Minibinder replacements against an Actinomadura pyridoxamine 5'-phosphate oxidase family protein

The target is a pyridoxamine 5'-phosphate oxidase family protein from Actinomadura.

Target sequence: MTTSPDVLPTPVQAIVSAQARRRPVTMITSDADGCPRACLPADGDLRVIDDQHLRVALWPTSPTAVNLERGAPVLLIATAPPDVHLVHATARRLVNAAMIWAHYELTVTSSQIADHGTAPQAQPAQFSNTTSTRGEVLEM

Starting binder sequence: DEEEEVEDFADAFIDALVEFFKKNGMNNYKAYANFLIEKVVFFIADMLDLDEDEIFEKLKNSSLEEVRSTTFKDAEEVKEFARKKRKKLLALQ

The predicted pose of the binder on its target:
């Protein structure tokens, strides 16, 4: 337990903290051919709803939206030093006939905190690290 | 040691991405390797609060070229490749 209370212990709150600190939150999916794809949603386009749900708005023709429409699993990576949070989710299209943007509800299925070796680990790290992607979606 | 912490975070990130790709049946290992190289370079720069510089860019480009000529048999080979490149990136500090 840290000596300072963390604001919020949940992995979804790590996403809020990263956004408040202007650190990127990376959303990882796979294309149909198995290629990885990263997207960095703008701050207003990814929103935490509760401990289990987020919403993301994407251009309907973006490759990430195509992946979500097909049901690809999602990994969100948020850097909230000293920790890296990995949030696994599934996506469901939100039906809204009036919107130009494609909206998805992300439902958290699991989450992990990357530990940088401060605790004895009997097994390999639970994975989980961070790479911040600073608006470089097009280069991915 | 701040440099050692960066190495631990970078390796945890590599492991997490490889496990996510394995778990979801993704099998384009060259795309993995490209993605990991891009993310490892940016992660190191972010953790050290550095702008990418010419040296990092040159190593990134040579590593991406090496990916083009490499055949990866499974996800573990991709993981080992990425960890080796992370070590080279940090050694150039």
């Amino acid at each position: 337990m840290t000596t300072s209370p963390d604001v919020l212990p949940t992995p979804v709150q790590a996403i809020v903290s990263a956004q408040a600190r202007r650190r990127p939150v990376t959303m990882i999916t796979s294309d149909a051919d198995g290629c990885p794809r990263a997207c960095l949603p703008a701050d207003g386009d990814l929103r935490v709803i509760d401990d289990q749900h987020l919403r993301v708005a994407l251009w309907p023709t973006s490759p990430t939206a195509v992946n979500l429409e097909r049901g690809a699993p999602v990994l969100l990576i948020a850097t909230a030093p000293p920790d890296v949070h990995l949030v696994h989710a599934t996506a469901r299209r939100l039906v809204n006939a009036a919107m130009i943007w494609a909206h998805y509800e992300l439902t958290v299925t699991s989450s992990q905190i990357a530990d940088h070796g401060t605790a004895p680990q009997a097994q390999p790290a639970q994975f989980s690290n961070t790479t911040s992607t600073r608006g470089e979606v097009l280069e991915m | 040691d701040e440099e050692e912490e960066v190495e631990d975070f970078a390796d945890a990130f590599i492991d997490a991405l490889v496990e996510f790709f394995k778990k979801n049946g993704m099998n384009n290992y060259k795309a993995y390797a490209n993605f990991l190289i891009e993310k490892v370079v940016f992660f190191i720069a972010d953790m050290l609060d550095l702008d990418e510089d010419e040296i990092f860019e040159k190593l990134k480009n040579s590593s991406l070229e090496e990916v083009r000529s490499t055949t990866f048999k499974d996800a573990e080979e991709v993981k080992e490749f990425a960890r080796k490149k992370r070590k080279k990136l940090l050694a150039l500090q």

All structures and changes in binding described here are computed predictions, not laboratory measurements.

Mutant 1. With D46Y, the binder is predicted to be on par with the starting sequence, which remains the working design. Binder Asp46, in helix 2, has no steady partner. The pose shifts, but the tyrosine only grazes target Arg23, so the large ring appears to add little.

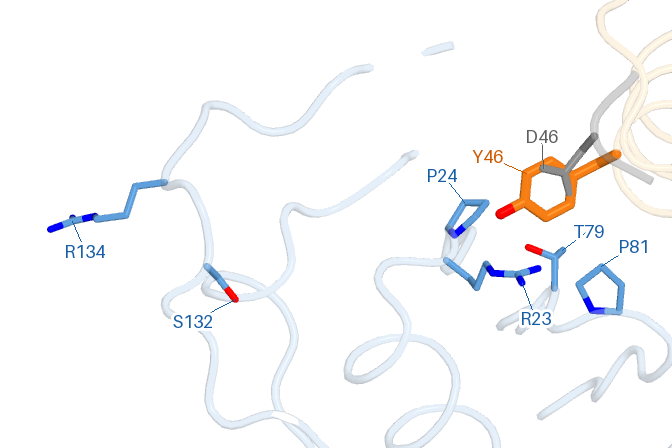
D46Y with target Arg23, Pro24 and Thr79; the old side chain is gray, the new one orange and target residues blue. Each close-up shows one of several predicted models, with close polar atoms joined by dashes; the description keeps to bonds found in a majority of the models.

Mutant 2. The model suggests that E5R leaves affinity where it was, and the replacement is not kept. Binder Glu5, in helix 1, makes no lasting target contact, which may explain why reversing its charge matters little. The mutant's placement is too uncertain to assign contacts.

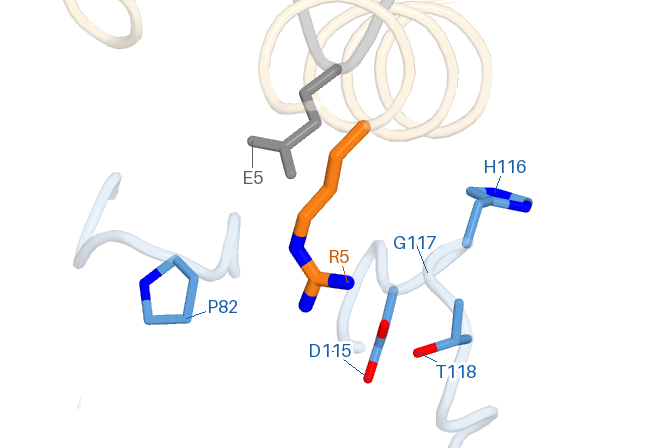
E5R with target Pro82, Asp115 and His116.

Mutant 3. E5L with A31V gives a poorer predicted binder than the working design, and both are dropped. Binder Glu5 has no regular partner, whereas Ala31, in helix 2, rests against target Cys35. A branched valine may crowd that spot, but with two replacements and no reliable pose, the cause stays open.

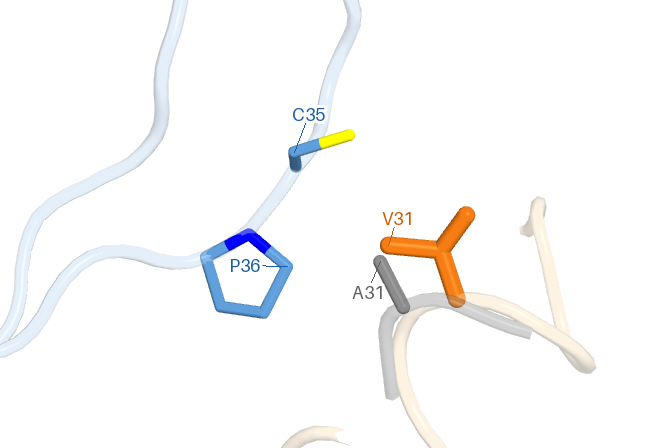
A31V with target Cys35 and Pro36.

Mutant 4. If F42H is made, binding is expected to be comparable, so the working design stands. Binder Phe42, in helix 2, has no settled contact at this stage, so a smaller, more polar ring may have little to lose. The histidine cannot be placed with confidence.

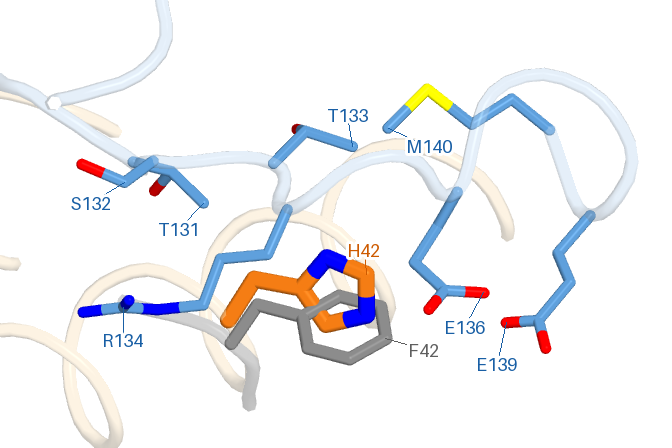
F42H, laid onto the earlier pose, with target Thr131, Arg134 and Met140.

Mutant 5. With F20K and N28S, predicted binding is looser, and neither is kept. Binder Phe20, in helix 1, lies against target Ile28, Pro73, Val74 and Leu75, while binder loop residue Asn28 only brushes target Asp33, Gly34 and Cys35. A charged lysine plausibly suits the nonpolar patch badly, though the pose is uncertain and the serine may contribute.

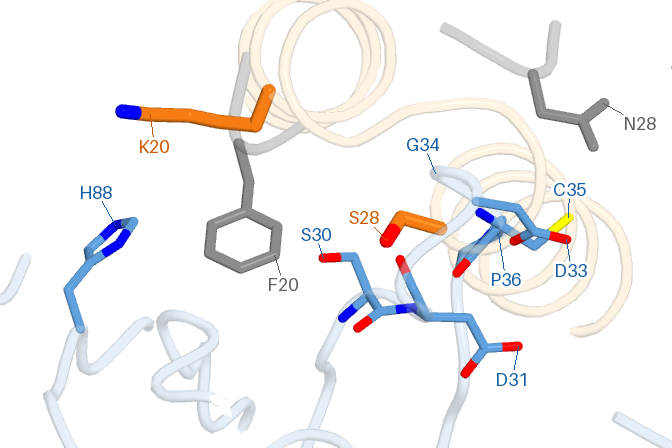
F20K and N28S, laid onto the earlier pose, with target Ser30, Asp33, Gly34 and Cys35.

Mutant 6. Modelling suggests that E5G leaves affinity about unchanged, and the glutamate stays. The pose shifts, but neither residue engages the target steadily. As with arginine, binder position 5 seems to have little influence on the interface.

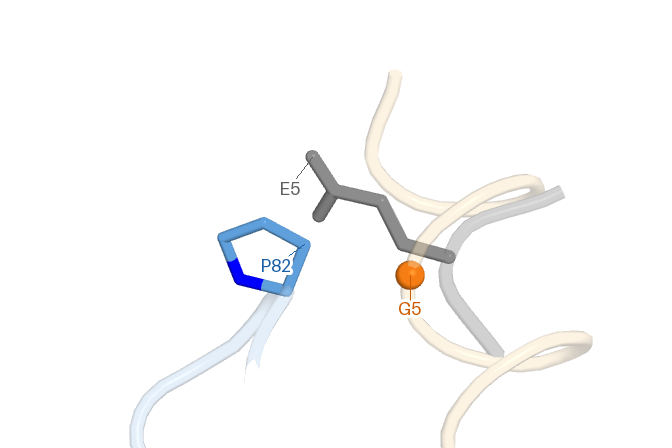
E5G with target Pro82, the old binder laid onto the new pose.

Mutant 7. N24K makes a poorer predicted binder and is set aside. Binder Asn24, in helix 1, just reaches target Pro73, and the lysine mutant has no dependable pose. A positive charge may be unwelcome here, but no contacts confirm this.

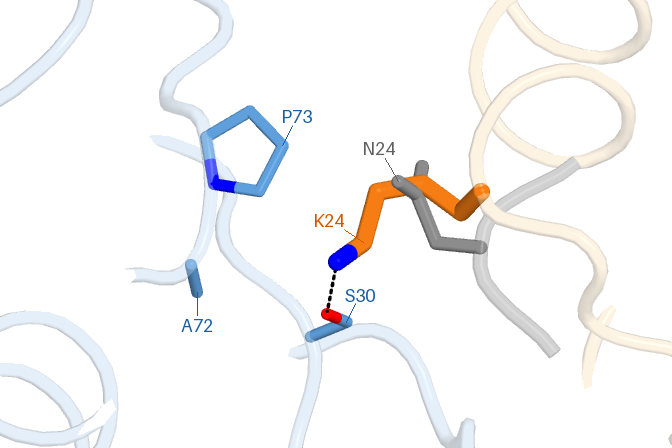
N24K with target Ser30, Ala72 and Pro73.

Mutant 8. If N24Q is made, binding is expected to be better, and it enters the working design. Where the asparagine only skimmed target Pro73, binder Gln24 settles against it and hydrogen-bonds to target Ser30 in a shifted pose. The extra methylene probably brings the neutral amide within reach. Lysine also offers length, so the amide itself seems to matter.

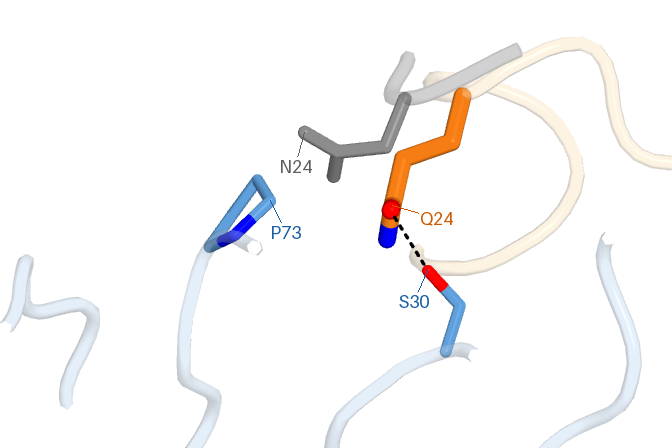
N24Q with target Ser30 and Pro73.

Mutant 9. With F20H and F42W, predicted binding is far looser, and both are discarded. Binder Phe20 covers the patch around target Ile28 and Leu75, and binder Phe42 now leans on target Pro24. Histidine may be too polar for the first site, or tryptophan too bulky for the second. No trustworthy pose emerges to distinguish these possibilities.

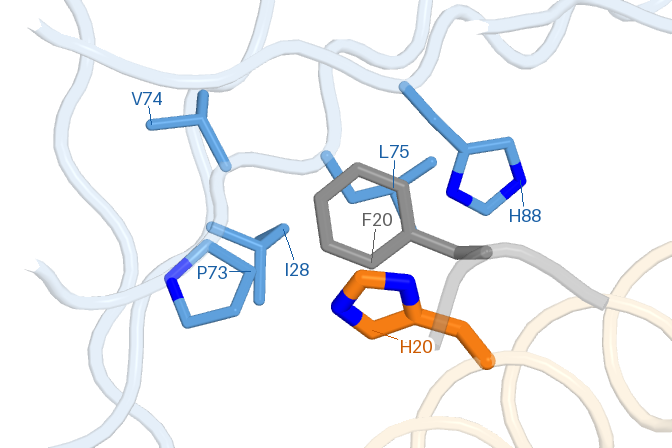
F20H with target Ile28, Pro73, Val74 and Leu75.

Mutant 10. The model suggests that F20R with F42M leaves affinity far lower, so both phenylalanines stay. The same two nonpolar contacts are at stake, and the mutant cannot be reliably placed. Burying arginine against target Ile28 and Leu75 would probably be costly, though losing the ring at target Pro24 may also count.

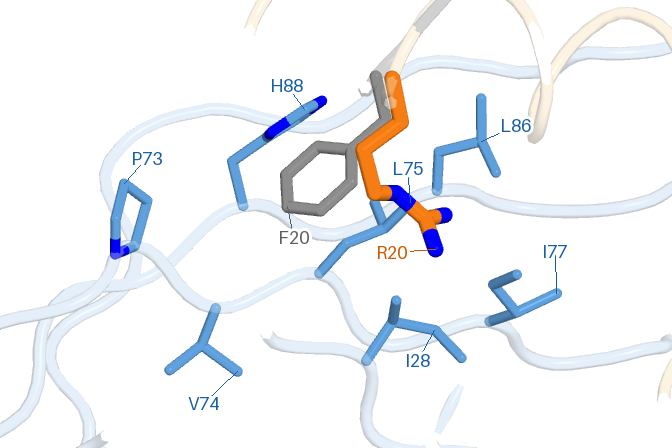
F20R, laid onto the earlier pose, with target Ile28, Pro73, Val74 and Leu75.

Mutant 11. A31F with M47R gives a much poorer predicted binder, and neither is retained. In the working design, binder Ala31 meets target Cys35, and binder Met47, also in helix 2, meets target Pro81. The mutant's pose is unresolved. Crowding at position 31 would fit the A31V mutant too, but neither replacement of the alanine is tested alone.

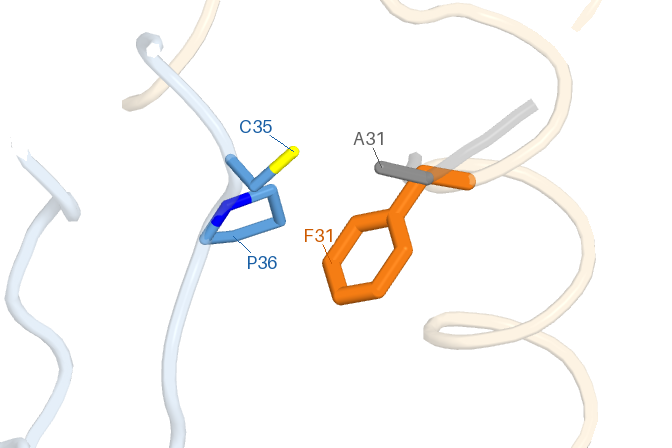
A31F with target Cys35 and Pro36.

Mutant 12. If F13I and M26S are made, binding is expected to be far better, and both join the working design. In helix 1, binder Phe13 lay against target Ile77, whereas Ile13 meets target Val84. In the binder loop, Met26 rested on target Ser30 and Gly34, whereas Ser26 stays against Gly34 and hydrogen-bonds to its backbone. Binder Phe43 also gains contact with target Ile77, and binder Asp46 a hydrogen bond to target Thr79. The smaller side chains may let helix 2 seat more closely, but neither can be credited alone.

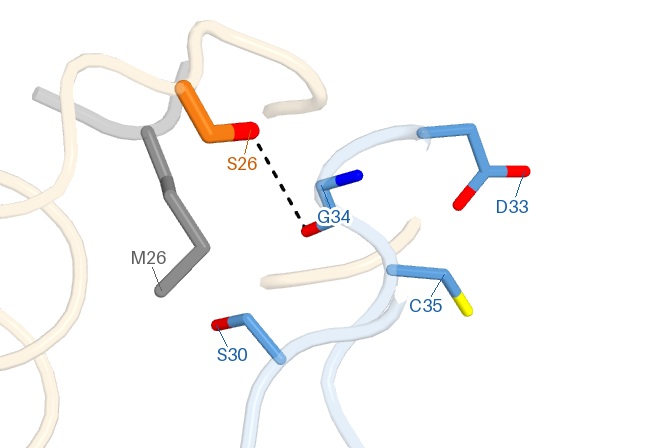
M26S with target Ser30, Asp33, Gly34 and Cys35.

Mutant 13. With F20Y, predicted binding is looser, and the phenylalanine stays. Binder Tyr20 retains target Ile28, Thr29, Pro73 and Leu75, loses Val74, and hydrogen-bonds to the backbone of target Ser30 and Pro73. As the pose shifts, binder Ile13 gains target Ile77, but binder Leu17 loses it and binder Ala31 leaves target Cys35. Accommodating the hydroxyl seems to cost more in packing than its hydrogen bonds return.

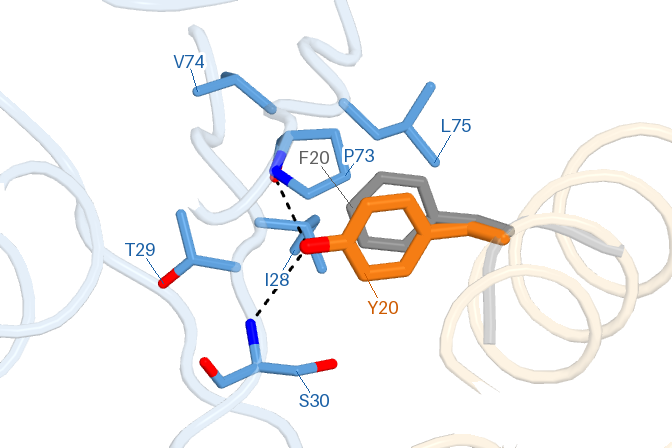
F20Y with target Ile28, Ser30, Pro73 and Val74, the old binder laid onto the new pose.

Mutant 14. Modelling suggests that D15S with F43A lowers affinity, and the pair is dropped. Binder position 15, in helix 1, has no steady partner before or after. Binder Phe43 covers target Ile77 and Thr79, whereas alanine only grazes target Gln126. In the shifted pose, binder Leu17 loses target Ile77 and binder Phe35 loses target Arg37. Binder Ser26 moves its hydrogen bond from the target's Gly34 backbone to that of Asp33, and binder Gln24 gains packing against target Ser30. The missing ring is the likelier cause, though it is not isolated.

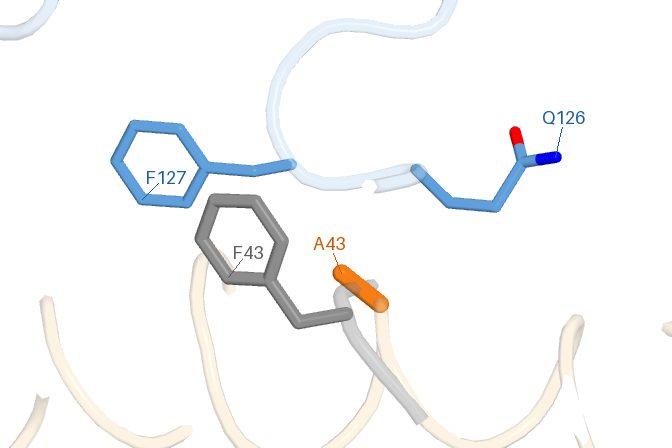
F43A with target Gln126 and Phe127, the old binder laid onto the new pose.

Mutant 15. Y32L makes a better predicted binder and is carried into the working design. Binder Tyr32, in helix 2, lightly touches target Gly34 and Pro36, and leucine only brushes Pro36. The pose shifts, but these marginal contacts do not explain the gain.

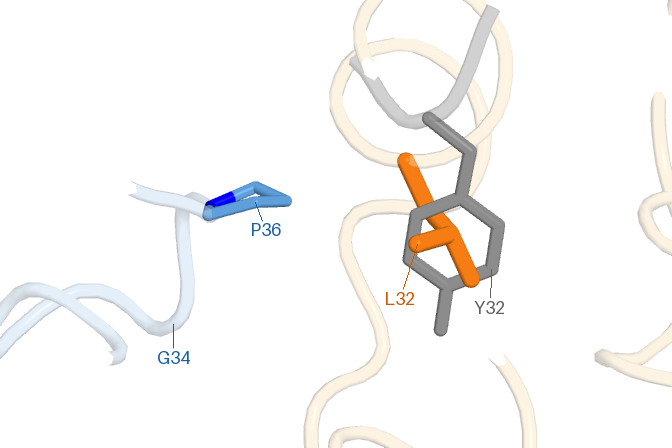
Y32L with target Gly34 and Pro36.

Mutant 16. If M47E is made, binding is expected to be poorer, so the methionine remains. Binder Met47 by now has no steady contact, while glutamate forms a salt bridge with target Arg23 and lies against target Pro81. However, the pose shifts and binder Phe9, in helix 1, loses target Pro82, Ala114 and Asp115. The new charge pair may draw the binder away from more valuable packing.

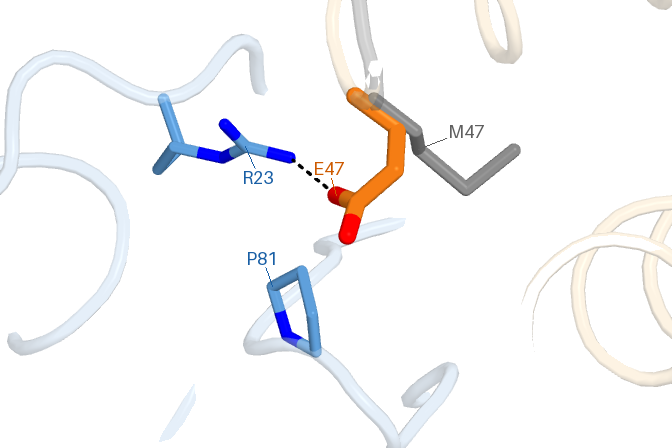
M47E with target Arg23 and Pro81, the old binder laid onto the new pose.

Mutant 17. With F20V, predicted binding is far looser, and the replacement is rejected. Binder Phe20 spans target Ile28, Thr29, Pro73, Val74 and Leu75, and the mutant has no convincing pose. Valine is nonpolar but probably too short to cover this patch, suggesting that size and shape matter alongside hydrophobicity.

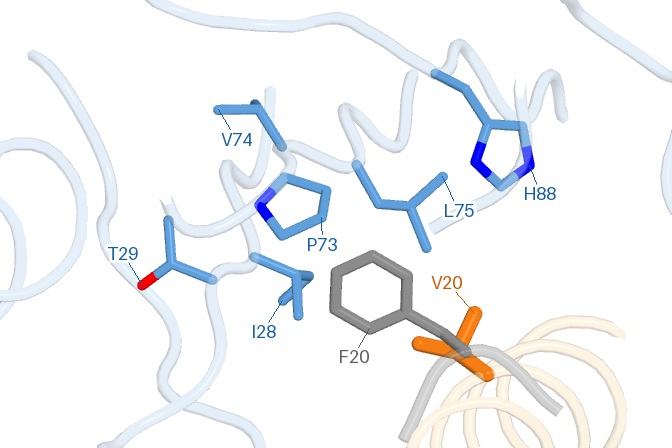
F20V with target Ile28, Thr29, Pro73, Val74 and Leu75.

Mutant 18. The model suggests that L17I with M47E leaves affinity lower, and neither is adopted. Binder Leu17, in helix 1, bridges target Ile28 and Ile77. In the mutant's different pose, isoleucine keeps only Ile77, and binder Glu47 lies against target Gln123. M47E is unfavorable by itself, so the isoleucine's share is unclear.

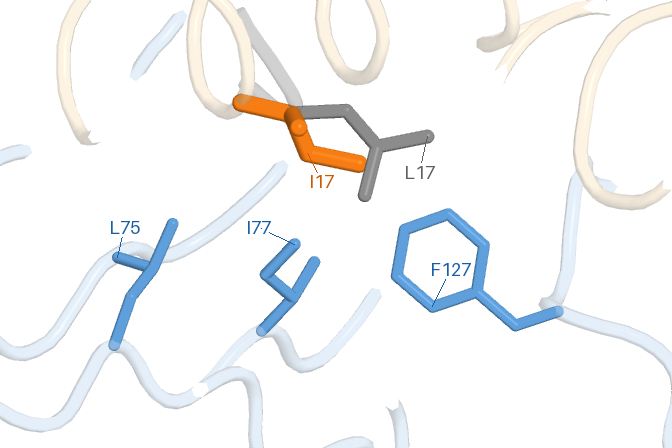
L17I with target Leu75, Ile77 and Phe127, the old binder laid onto the new pose.

The best design overall carries F13I, N24Q, M26S and Y32L. It has a confidently modelled interface and is predicted to bind far better than the starting binder.

Final binder sequence: DEEEEVEDFADAIIDALVEFFKKQGSNNYKALANFLIEKVVFFIADMLDLDEDEIFEKLKNSSLEEVRSTTFKDAEEVKEFARKKRKKLLALQ

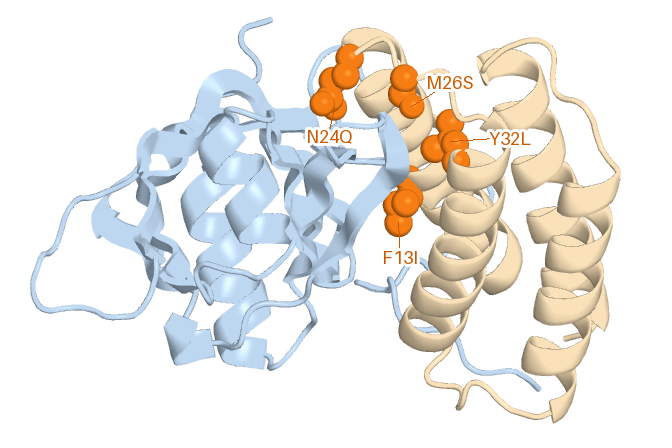
The final complex, with the target pale blue, the binder pale orange and side chains that differ from the start as orange spheres.

For this target, the predictions favor a broad nonpolar face built from two helices. Binder Leu17, Phe20, Phe21 and Phe35 surround target Ile28, with the last two also covering target Pro36. Position 20 does best with phenylalanine, ahead of both tyrosine and valine. Along helix 1, binder Phe9 and Ile13 meet target Val84, and binder Ala16 meets target Leu86. On helix 2, binder Phe42 covers target Pro24 and Leu40, and binder Phe43 covers target Ile77 and Thr79.

Around this face, the favored design has polar side chains of suitable reach: glutamine at 24 for target Ser30, serine at 26 for the target's Gly34 backbone, and aspartate at 46 for target Arg23 and Thr79. Binder Ile13 and Ser26 are supported only as a pair, and Leu32 is preferred without a clear structural reason. The predictions argue against shrinking or adding polarity to position 20, lysine at 24 and glutamate at 47. Paired mutants also caution, less firmly, against enlarging position 31 or removing the ring at 43. New hydrogen bonds and salt bridges are not favored where they come at the expense of this face's packing.